Scientist: What is the target?

Colleague: Flavodoxin, a small electron-transfer protein, from Buchnera aphidicola subsp. Acyrthosiphon pisum.

Scientist: Here is its sequence: MKKIGIFFGSDTGNTEKIAKLIQKYIGDNVSCLYDISNTSQKDIEDFNFLIFGVPTWYYGEVQCDWDDFLPTLKKINFSNKIVALFGCGDQEDYSEYFCDAIGTIYDILKKNKANIIGKWSTEDYYFEQSKALLNKKYFYGLILDEDRQANKTEYRIKQWVKQIIPYFNTH

The starting binder is a nanobody, numbered sequentially rather than by an antibody scheme: QLQLVESGGGLVQAGGSLRLSCTASGSTDGMGWFRQGPGKEREFVAYIFSDDESTYYADSVKGRFTISRDNAKNTLYLQMNSLKSEDTAVYYCAAFYFENGKFYEVWGKGTRVTVSS

Here is the predicted structure of the unmutated complex.
């Protein structure tokens, strides 16, 4: 029925609002939203296309609901699954840890054989260090800053969704 | 209902070129090409978006394949150059559109491309 699972962790509601906006741009007839705090292993295993929303806390820490889920995430075989990542951080106040939780989740997914898509340009971000970097030009996924660049969020989501739409029906 | 009709497939020698066409019966928000080789899963090849004509390519075809669209004819093209035997596949045209906030996707029946050595 619905092919795309969107799984987010959120404390302040920013990541939840972003997840809902992503669903708007991909279609609510093809996607389901899950809060990771209420998610089972089977919920993730039931989708072949997954979108994970992971906020970064303080000094690069994974948001608590995601942190609690990590042992379960490590058990999941992703070899037939496509995963796109998005996350929130503060590039100014936590410039040395910018969206680091994305890197933590990426490492688990790569070890578990996920096909990770949706790399995002580092252009127009101003930070010192990040574990979310694929290389100097790209993050592993969509990076959003609701504290410094909230006015760019909707445009960034629109452009990022264009990258991932072609993969909705690949295996 | 939106329909897609592919054409232009055939037999071609390695190093050669071929141009695929796909005509859409109505408006789309994006169109692209996918392919399925013998015993393989379907894979993404190239995509173009209607609003800004932005294009996306699979790494395996970058620099060799060019996607384009003629809006007046509602026709999508794939120019395939420097063809290799691994490009042998059935090539499918696909399109998506949004209607009342809902995502819809349509597929053509495919056109066969065979690259001989």
């Amino acid at each position: 029925m619905k092919k795309i699972g969107i799984f987010f962790g959120s404390d302040t509601g920013n990541t939840e609002k972003i997840a809902k906006l992503i669903q708007k741009y991909i279609g609510d007839n093809v996607s389901c939203l899950y809060d990771i705090s209420n998610t089972s292993q089977k919920d993730i295993e039931d989708f072949n296309f997954l979108i994970f929303g992971v906020p970064t806390w303080y000094y690069g820490e994974v948001q608590c609901d995601w942190d609690d889920f990590l042992p379960t995430l490590k058990k999941i075989n992703f070899s037939n699954k496509i995963v796109a990542l998005f996350g929130c951080g503060d590039q100014e106040d936590y410039s040395e840890y910018f969206c680091d939780a994305i890197g933590t989740i990426y490492d688990i997914l790569k070890k578990n054989k996920a096909n990770i898509i949706g790399k995002w340009s580092t252009e127009d971000y101003y930070f010192e260090q990040s574990k979310a970097l694929l290389n100097k030009k790209y993050f592993y996924g969509l990076i959003l800053d609701e504290d410094r660049q909230a006015n760019k969020t909707e445009y960034r989501i629109k452009q990022w969704v264009k990258q991932i739409i072609p993969y909705f029906n690949t295996h | 209902q939106l329909q897609l009709v592919e054409s232009g497939g055939g037999l071609v020698q390695a190093g050669g070129s071929l141009r695929l066409s796909c005509t859409a019966s109505g408006s789309t928000d994006g169109m692209g090409w996918f392919r399925q080789g013998p015993g393989k899963e379907r894979e993404f090849v190239a995509y173009i978006f209607s609003d800004d004509e932005s294009t996306y390519y699979a790494d395996s075809v970058k620099g060799r394949f060019t996607i384009s669209r003629d809006n007046a004819k509602n026709t999508l093209y794939l120019q395939m150059n420097s063809l290799k035997s691994e490009d042998t596949a059935v090539y499918y045209c696909a399109a998506f559109y949004f209607e009342n906030g809902k995502f819809y996707e349509v597929w053509g029946k495919g056109t066969r491309v065979t690259v001989s050595s």

Where does it sit?

Colleague: Against the target's C-terminal helix and tail, around K162 to H171, and the neighboring stretch from Y25 to V30. All structures and outcomes here are computed predictions, untested by experiment.

Scientist: How does F98W compare in affinity with the starting design, our baseline?

Colleague: It is predicted to match it closely. Binder F98 rests against target Y25 and I26; tryptophan hydrogen-bonds to their backbones and touches I165. Packing against the target's tail loosens elsewhere, perhaps offsetting that. The baseline stays.

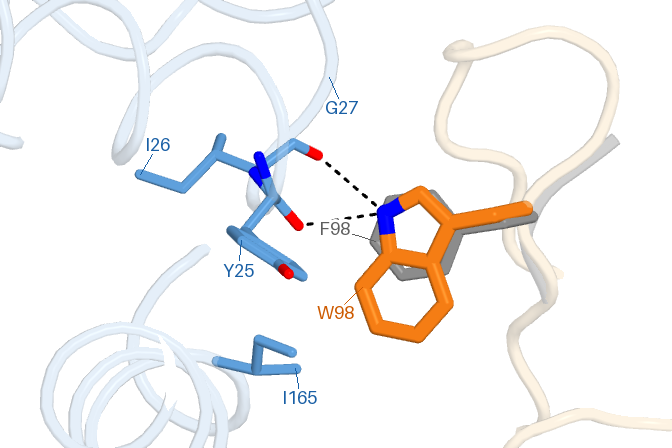
F98W, with the old side chain gray, the new one orange, and target Y25, I26, G27 and I165 blue. In every panel, a dashed line is a polar contact in that particular model; the text counts only contacts that most of the models share.

Scientist: Is F49E likely to reinforce the interaction?

Colleague: No, it likely undermines it severely. Binder F49 lies against target K162. Glutamate might seem a natural partner for lysine, but the variant has no reliable placement. Binder D51 and D52 already pair with K162, so it may sacrifice packing while crowding negative charges.

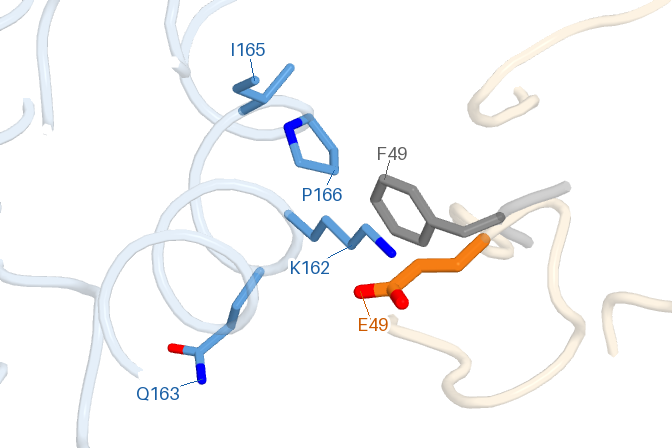
F49E beside target K162, Q163, I165 and P166.

Scientist: True or false: F49W changes binding very little.

Colleague: False; predicted binding improves. Tryptophan keeps the packing against target K162, hydrogen-bonds to its backbone and reaches I165. A larger ring with an NH donor apparently suits this spot. F49W joins the baseline.

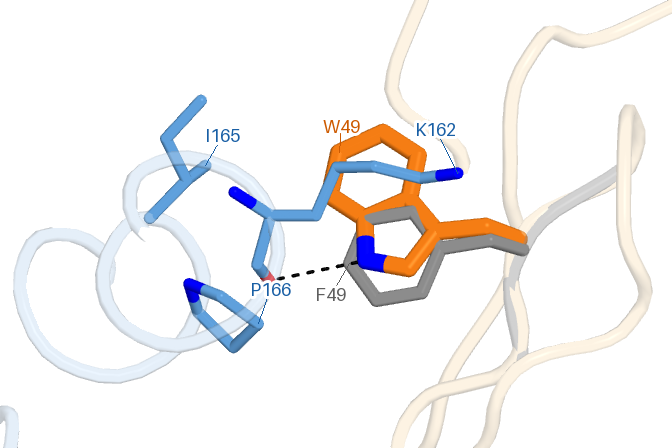
F49W beside target K162, I165 and P166.

Scientist: Is E99P+F103R a tighter or looser binder than the baseline?

Colleague: Slightly tighter in the prediction, and both are kept. Position 99 has no lasting target contact either way. R103 retains the backbone hydrogen bond to target N29 and packing against V30, trading contact with I165 for a bond to the F168 backbone. Binder E105 also gains bonds to target T170. Neither substitution can be credited alone.

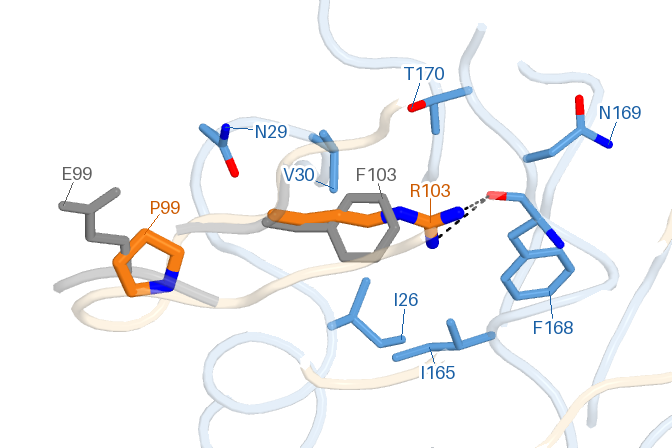
E99P+F103R with target N29, V30, I165, F168 and T170.

Scientist: Does R103L bind more tightly than the baseline?

Colleague: No, it is predicted to bind less tightly. Leucine still meets target N29 and V30, but its side chain cannot bond to the F168 backbone. Binder E105 also loses its hold on target T170. R103 stays.

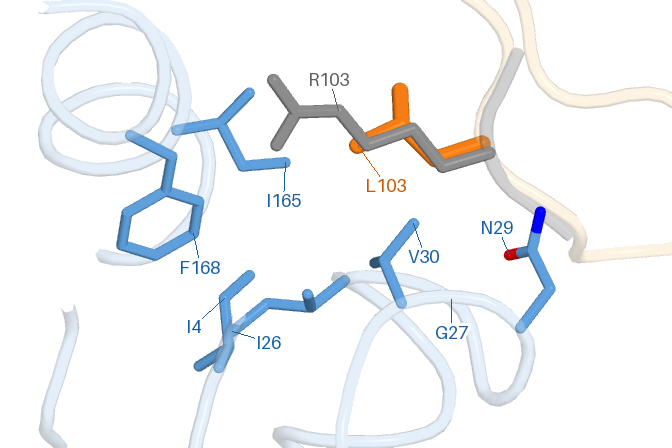
R103L with target N29, V30 and F168.

Scientist: Would E105L make binding weaker or stronger?

Colleague: Weaker, most likely. Binder E105 hydrogen-bonds to target T170 and the backbones of T170 and H171. Leucine only leans on target N169, suggesting that the tail needs a polar partner.

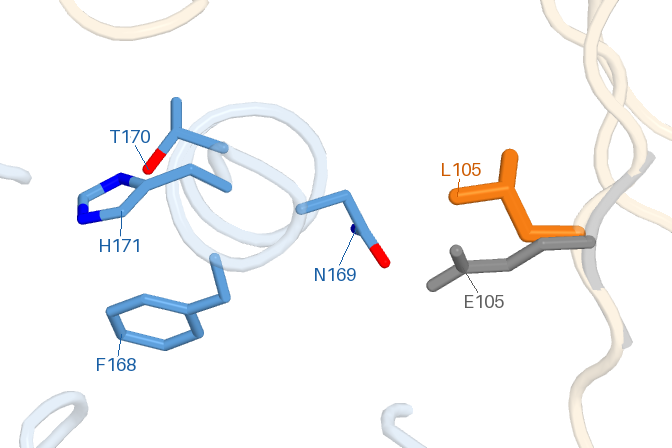
E105L beside target F168 through H171.

Scientist: How does F98W compare with the baseline we have now?

Colleague: It is predicted to outperform it slightly, and is carried forward. Here binder F98 touches only target I165. Tryptophan keeps that, packs against I26 and bonds to the Y25 and I26 backbones. Its earlier neutral result suggests that the benefit depends on the surrounding binder residues.

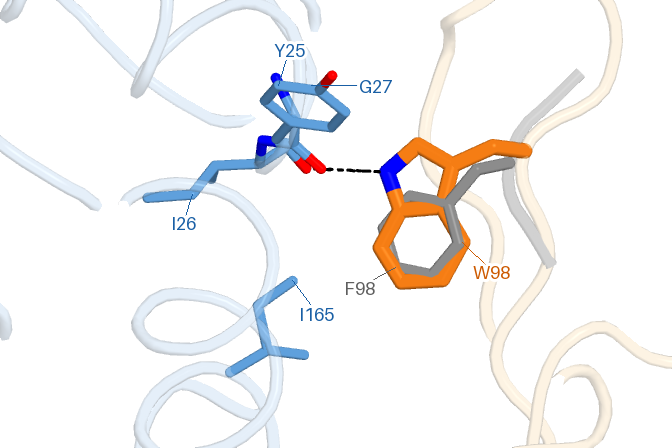
F98W with target Y25, I26, G27 and I165.

Scientist: Is E53G likely to reinforce the interaction?

Colleague: No, it likely leaves it as is. Neither residue steadily touches the target, and small packing shifts elsewhere seem to balance. E53 stays.

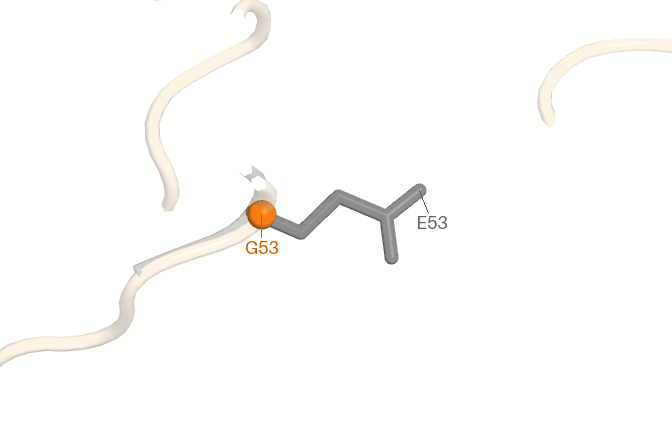
E53G, with no target residue close enough to draw.

Scientist: True or false: R103F+E105D changes binding very little.

Colleague: True, as modelled. Phenylalanine keeps the contacts with target N29 and V30 and adds N169, but loses the F168 bond. The shorter aspartate gives up the bonds to target T170 and H171 and only grazes N169. New packing, including binder F34 against target T170, may compensate. The baseline is unchanged.

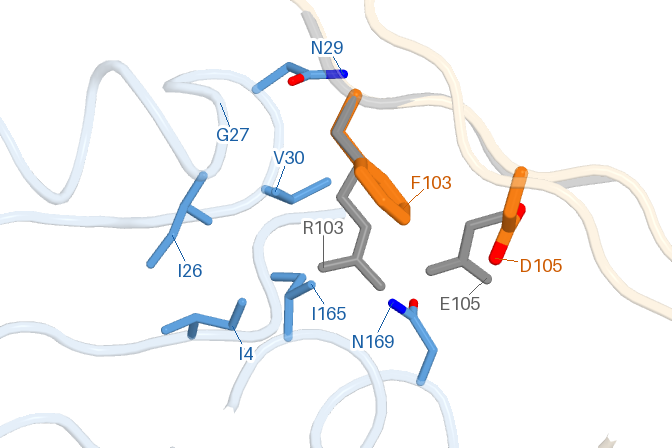
R103F+E105D with target N29, V30, I165 and N169.

Scientist: Is F96Y+E105S tighter or looser?

Colleague: Far looser, by prediction. Tyrosine preserves the packing of binder F96 against target I165 and N169 and adds hydrogen bonds to both. Serine, however, loses the bonds to target T170 and H171, while binder W98 and R103 each lose a bond to the target's backbone. Those losses may outweigh the gains, though the pair does not reveal tyrosine's own effect.

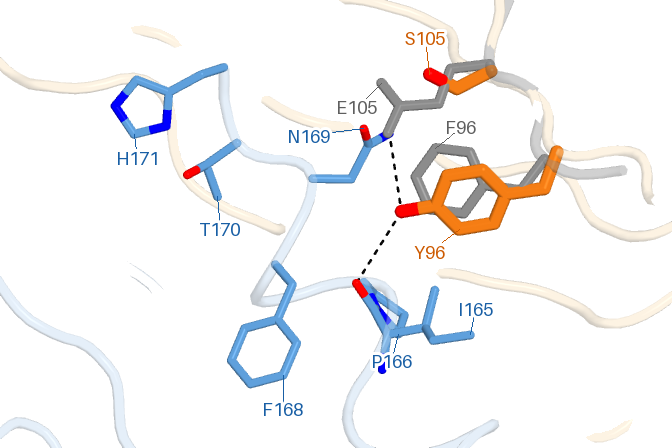
F96Y+E105S with target I165, N169, T170 and H171.

Scientist: Does Y47F+R103V bind more tightly?

Colleague: No, about as tightly in the prediction, so neither is kept. Either ring at binder position 47 rests on target P166. Valine keeps target N29 and V30 but loses the F168 bond. Binder E105 exchanges its bonds to target T170 for a salt bridge with target K3, which may compensate.

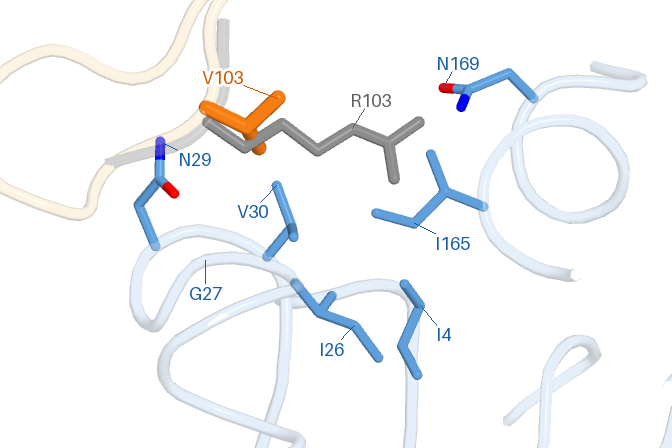
R103V with target N29, V30, I165 and N169.

Scientist: Would S50V make binding weaker or stronger?

Colleague: Weaker, most likely. Neither residue has a steady target contact, so the contacts do not explain it.

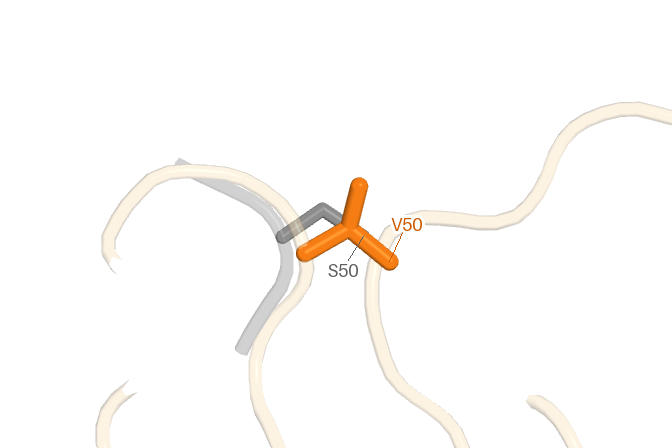
S50V, with no target residue near enough to show.

Scientist: How does K102N compare with the baseline?

Colleague: Its predicted affinity falls short. Binder K102 forms a salt bridge with target D28 and lies against N29. Neutral asparagine keeps only the N29 contact, suggesting that the charge pairing matters.

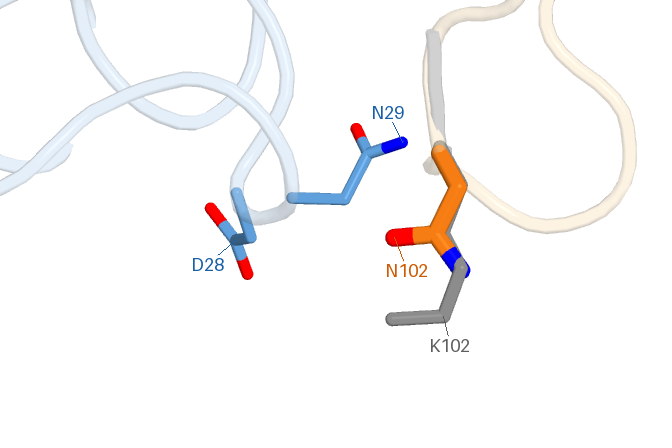
K102N beside target D28 and N29.

Scientist: Is E105Q likely to reinforce the interaction?

Colleague: No, it likely undermines it greatly. Glutamine bonds to target N169 in place of T170 and H171. It is nearly glutamate's size, so the tail appears to favor the charged carboxylate, whose oxygens both accept hydrogen bonds.

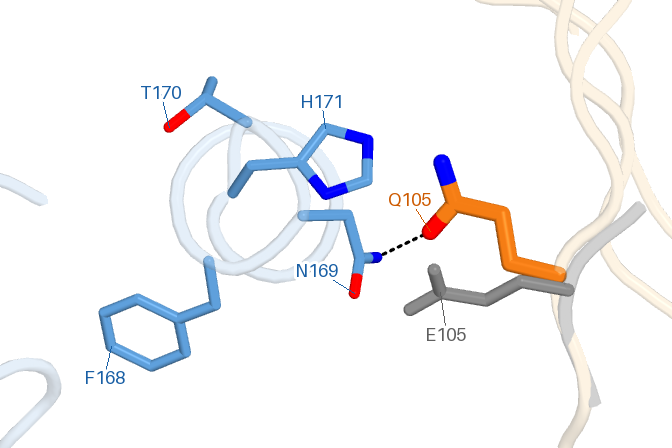
E105Q beside target F168 through H171.

Scientist: True or false: W49E+K102S changes binding very little.

Colleague: False; predicted binding deteriorates sharply. The pair removes the ring against target K162 and I165 and the charge facing D28. No dependable pose emerges, so the new contacts are unknown. Earlier losses at both positions suggest that each could contribute.

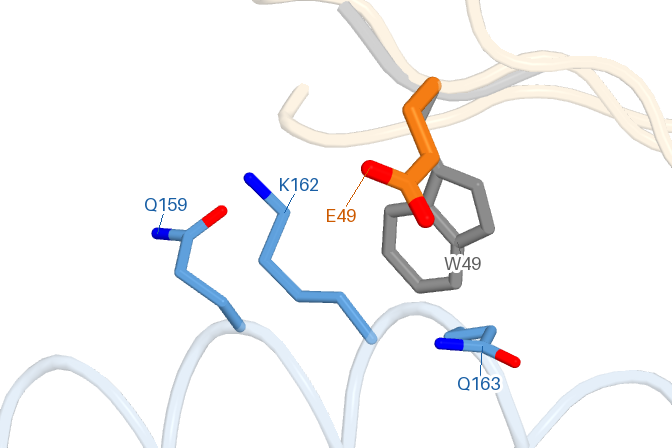
W49E, with the old binder laid onto the new pose, near target Q159, K162 and Q163.

Scientist: Is E105S alone tighter or looser?

Colleague: Looser, as computed. Serine bonds to target N169 but seems too short to replace glutamate's bonds to T170 and H171. The drop is smaller than with F96Y+E105S, suggesting that tyrosine adds harm in that pair despite its extra bonds.

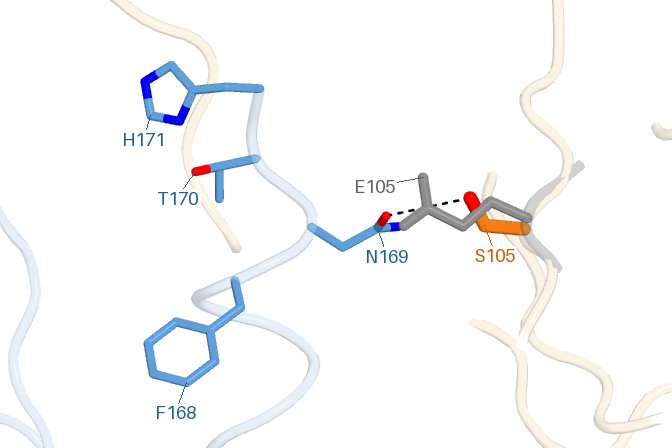
E105S beside target F168 through H171.

Scientist: Which design is best overall?

Colleague: F49W+F98W+E99P+F103R, predicted to bind far better than the start: QLQLVESGGGLVQAGGSLRLSCTASGSTDGMGWFRQGPGKEREFVAYIWSDDESTYYADSVKGRFTISRDNAKNTLYLQMNSLKSEDTAVYYCAAFYWPNGKRYEVWGKGTRVTVSS

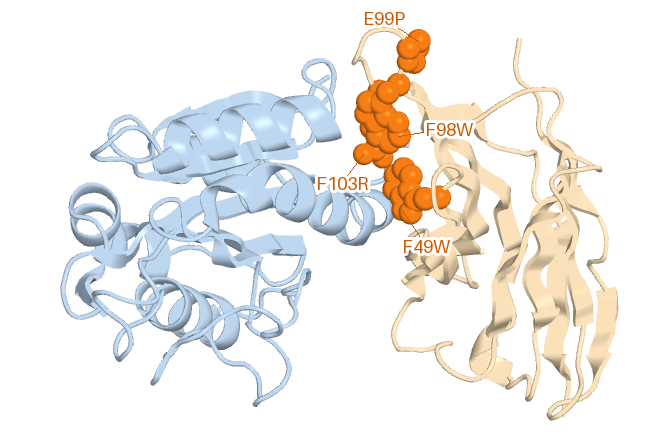
The final complex, target pale blue and binder pale orange, with side chains that differ from the start as orange spheres.

Scientist: What does this target want from a binder?

Colleague: The predictions favor side chains that both pack and hydrogen-bond to its backbone: binder W49 at target K162 and, more modestly, W98 at target Y25 and I26. Binder F34, F44, Y47 and F96 supply aromatic packing around target I165 and P166.

They also favor complementary charges, with binder D51 and D52 facing target K162, and binder K102 facing target D28. The target's tail prefers glutamate at binder position 105. Arginine suits position 103, although phenylalanine and valine hold level within paired substitutions.

They argue against glutamate at 49, valine at 50, asparagine at 102, leucine at 103, and leucine, serine or glutamine at 105. Aspartate at 105 is tolerated alongside R103F, but is untested alone.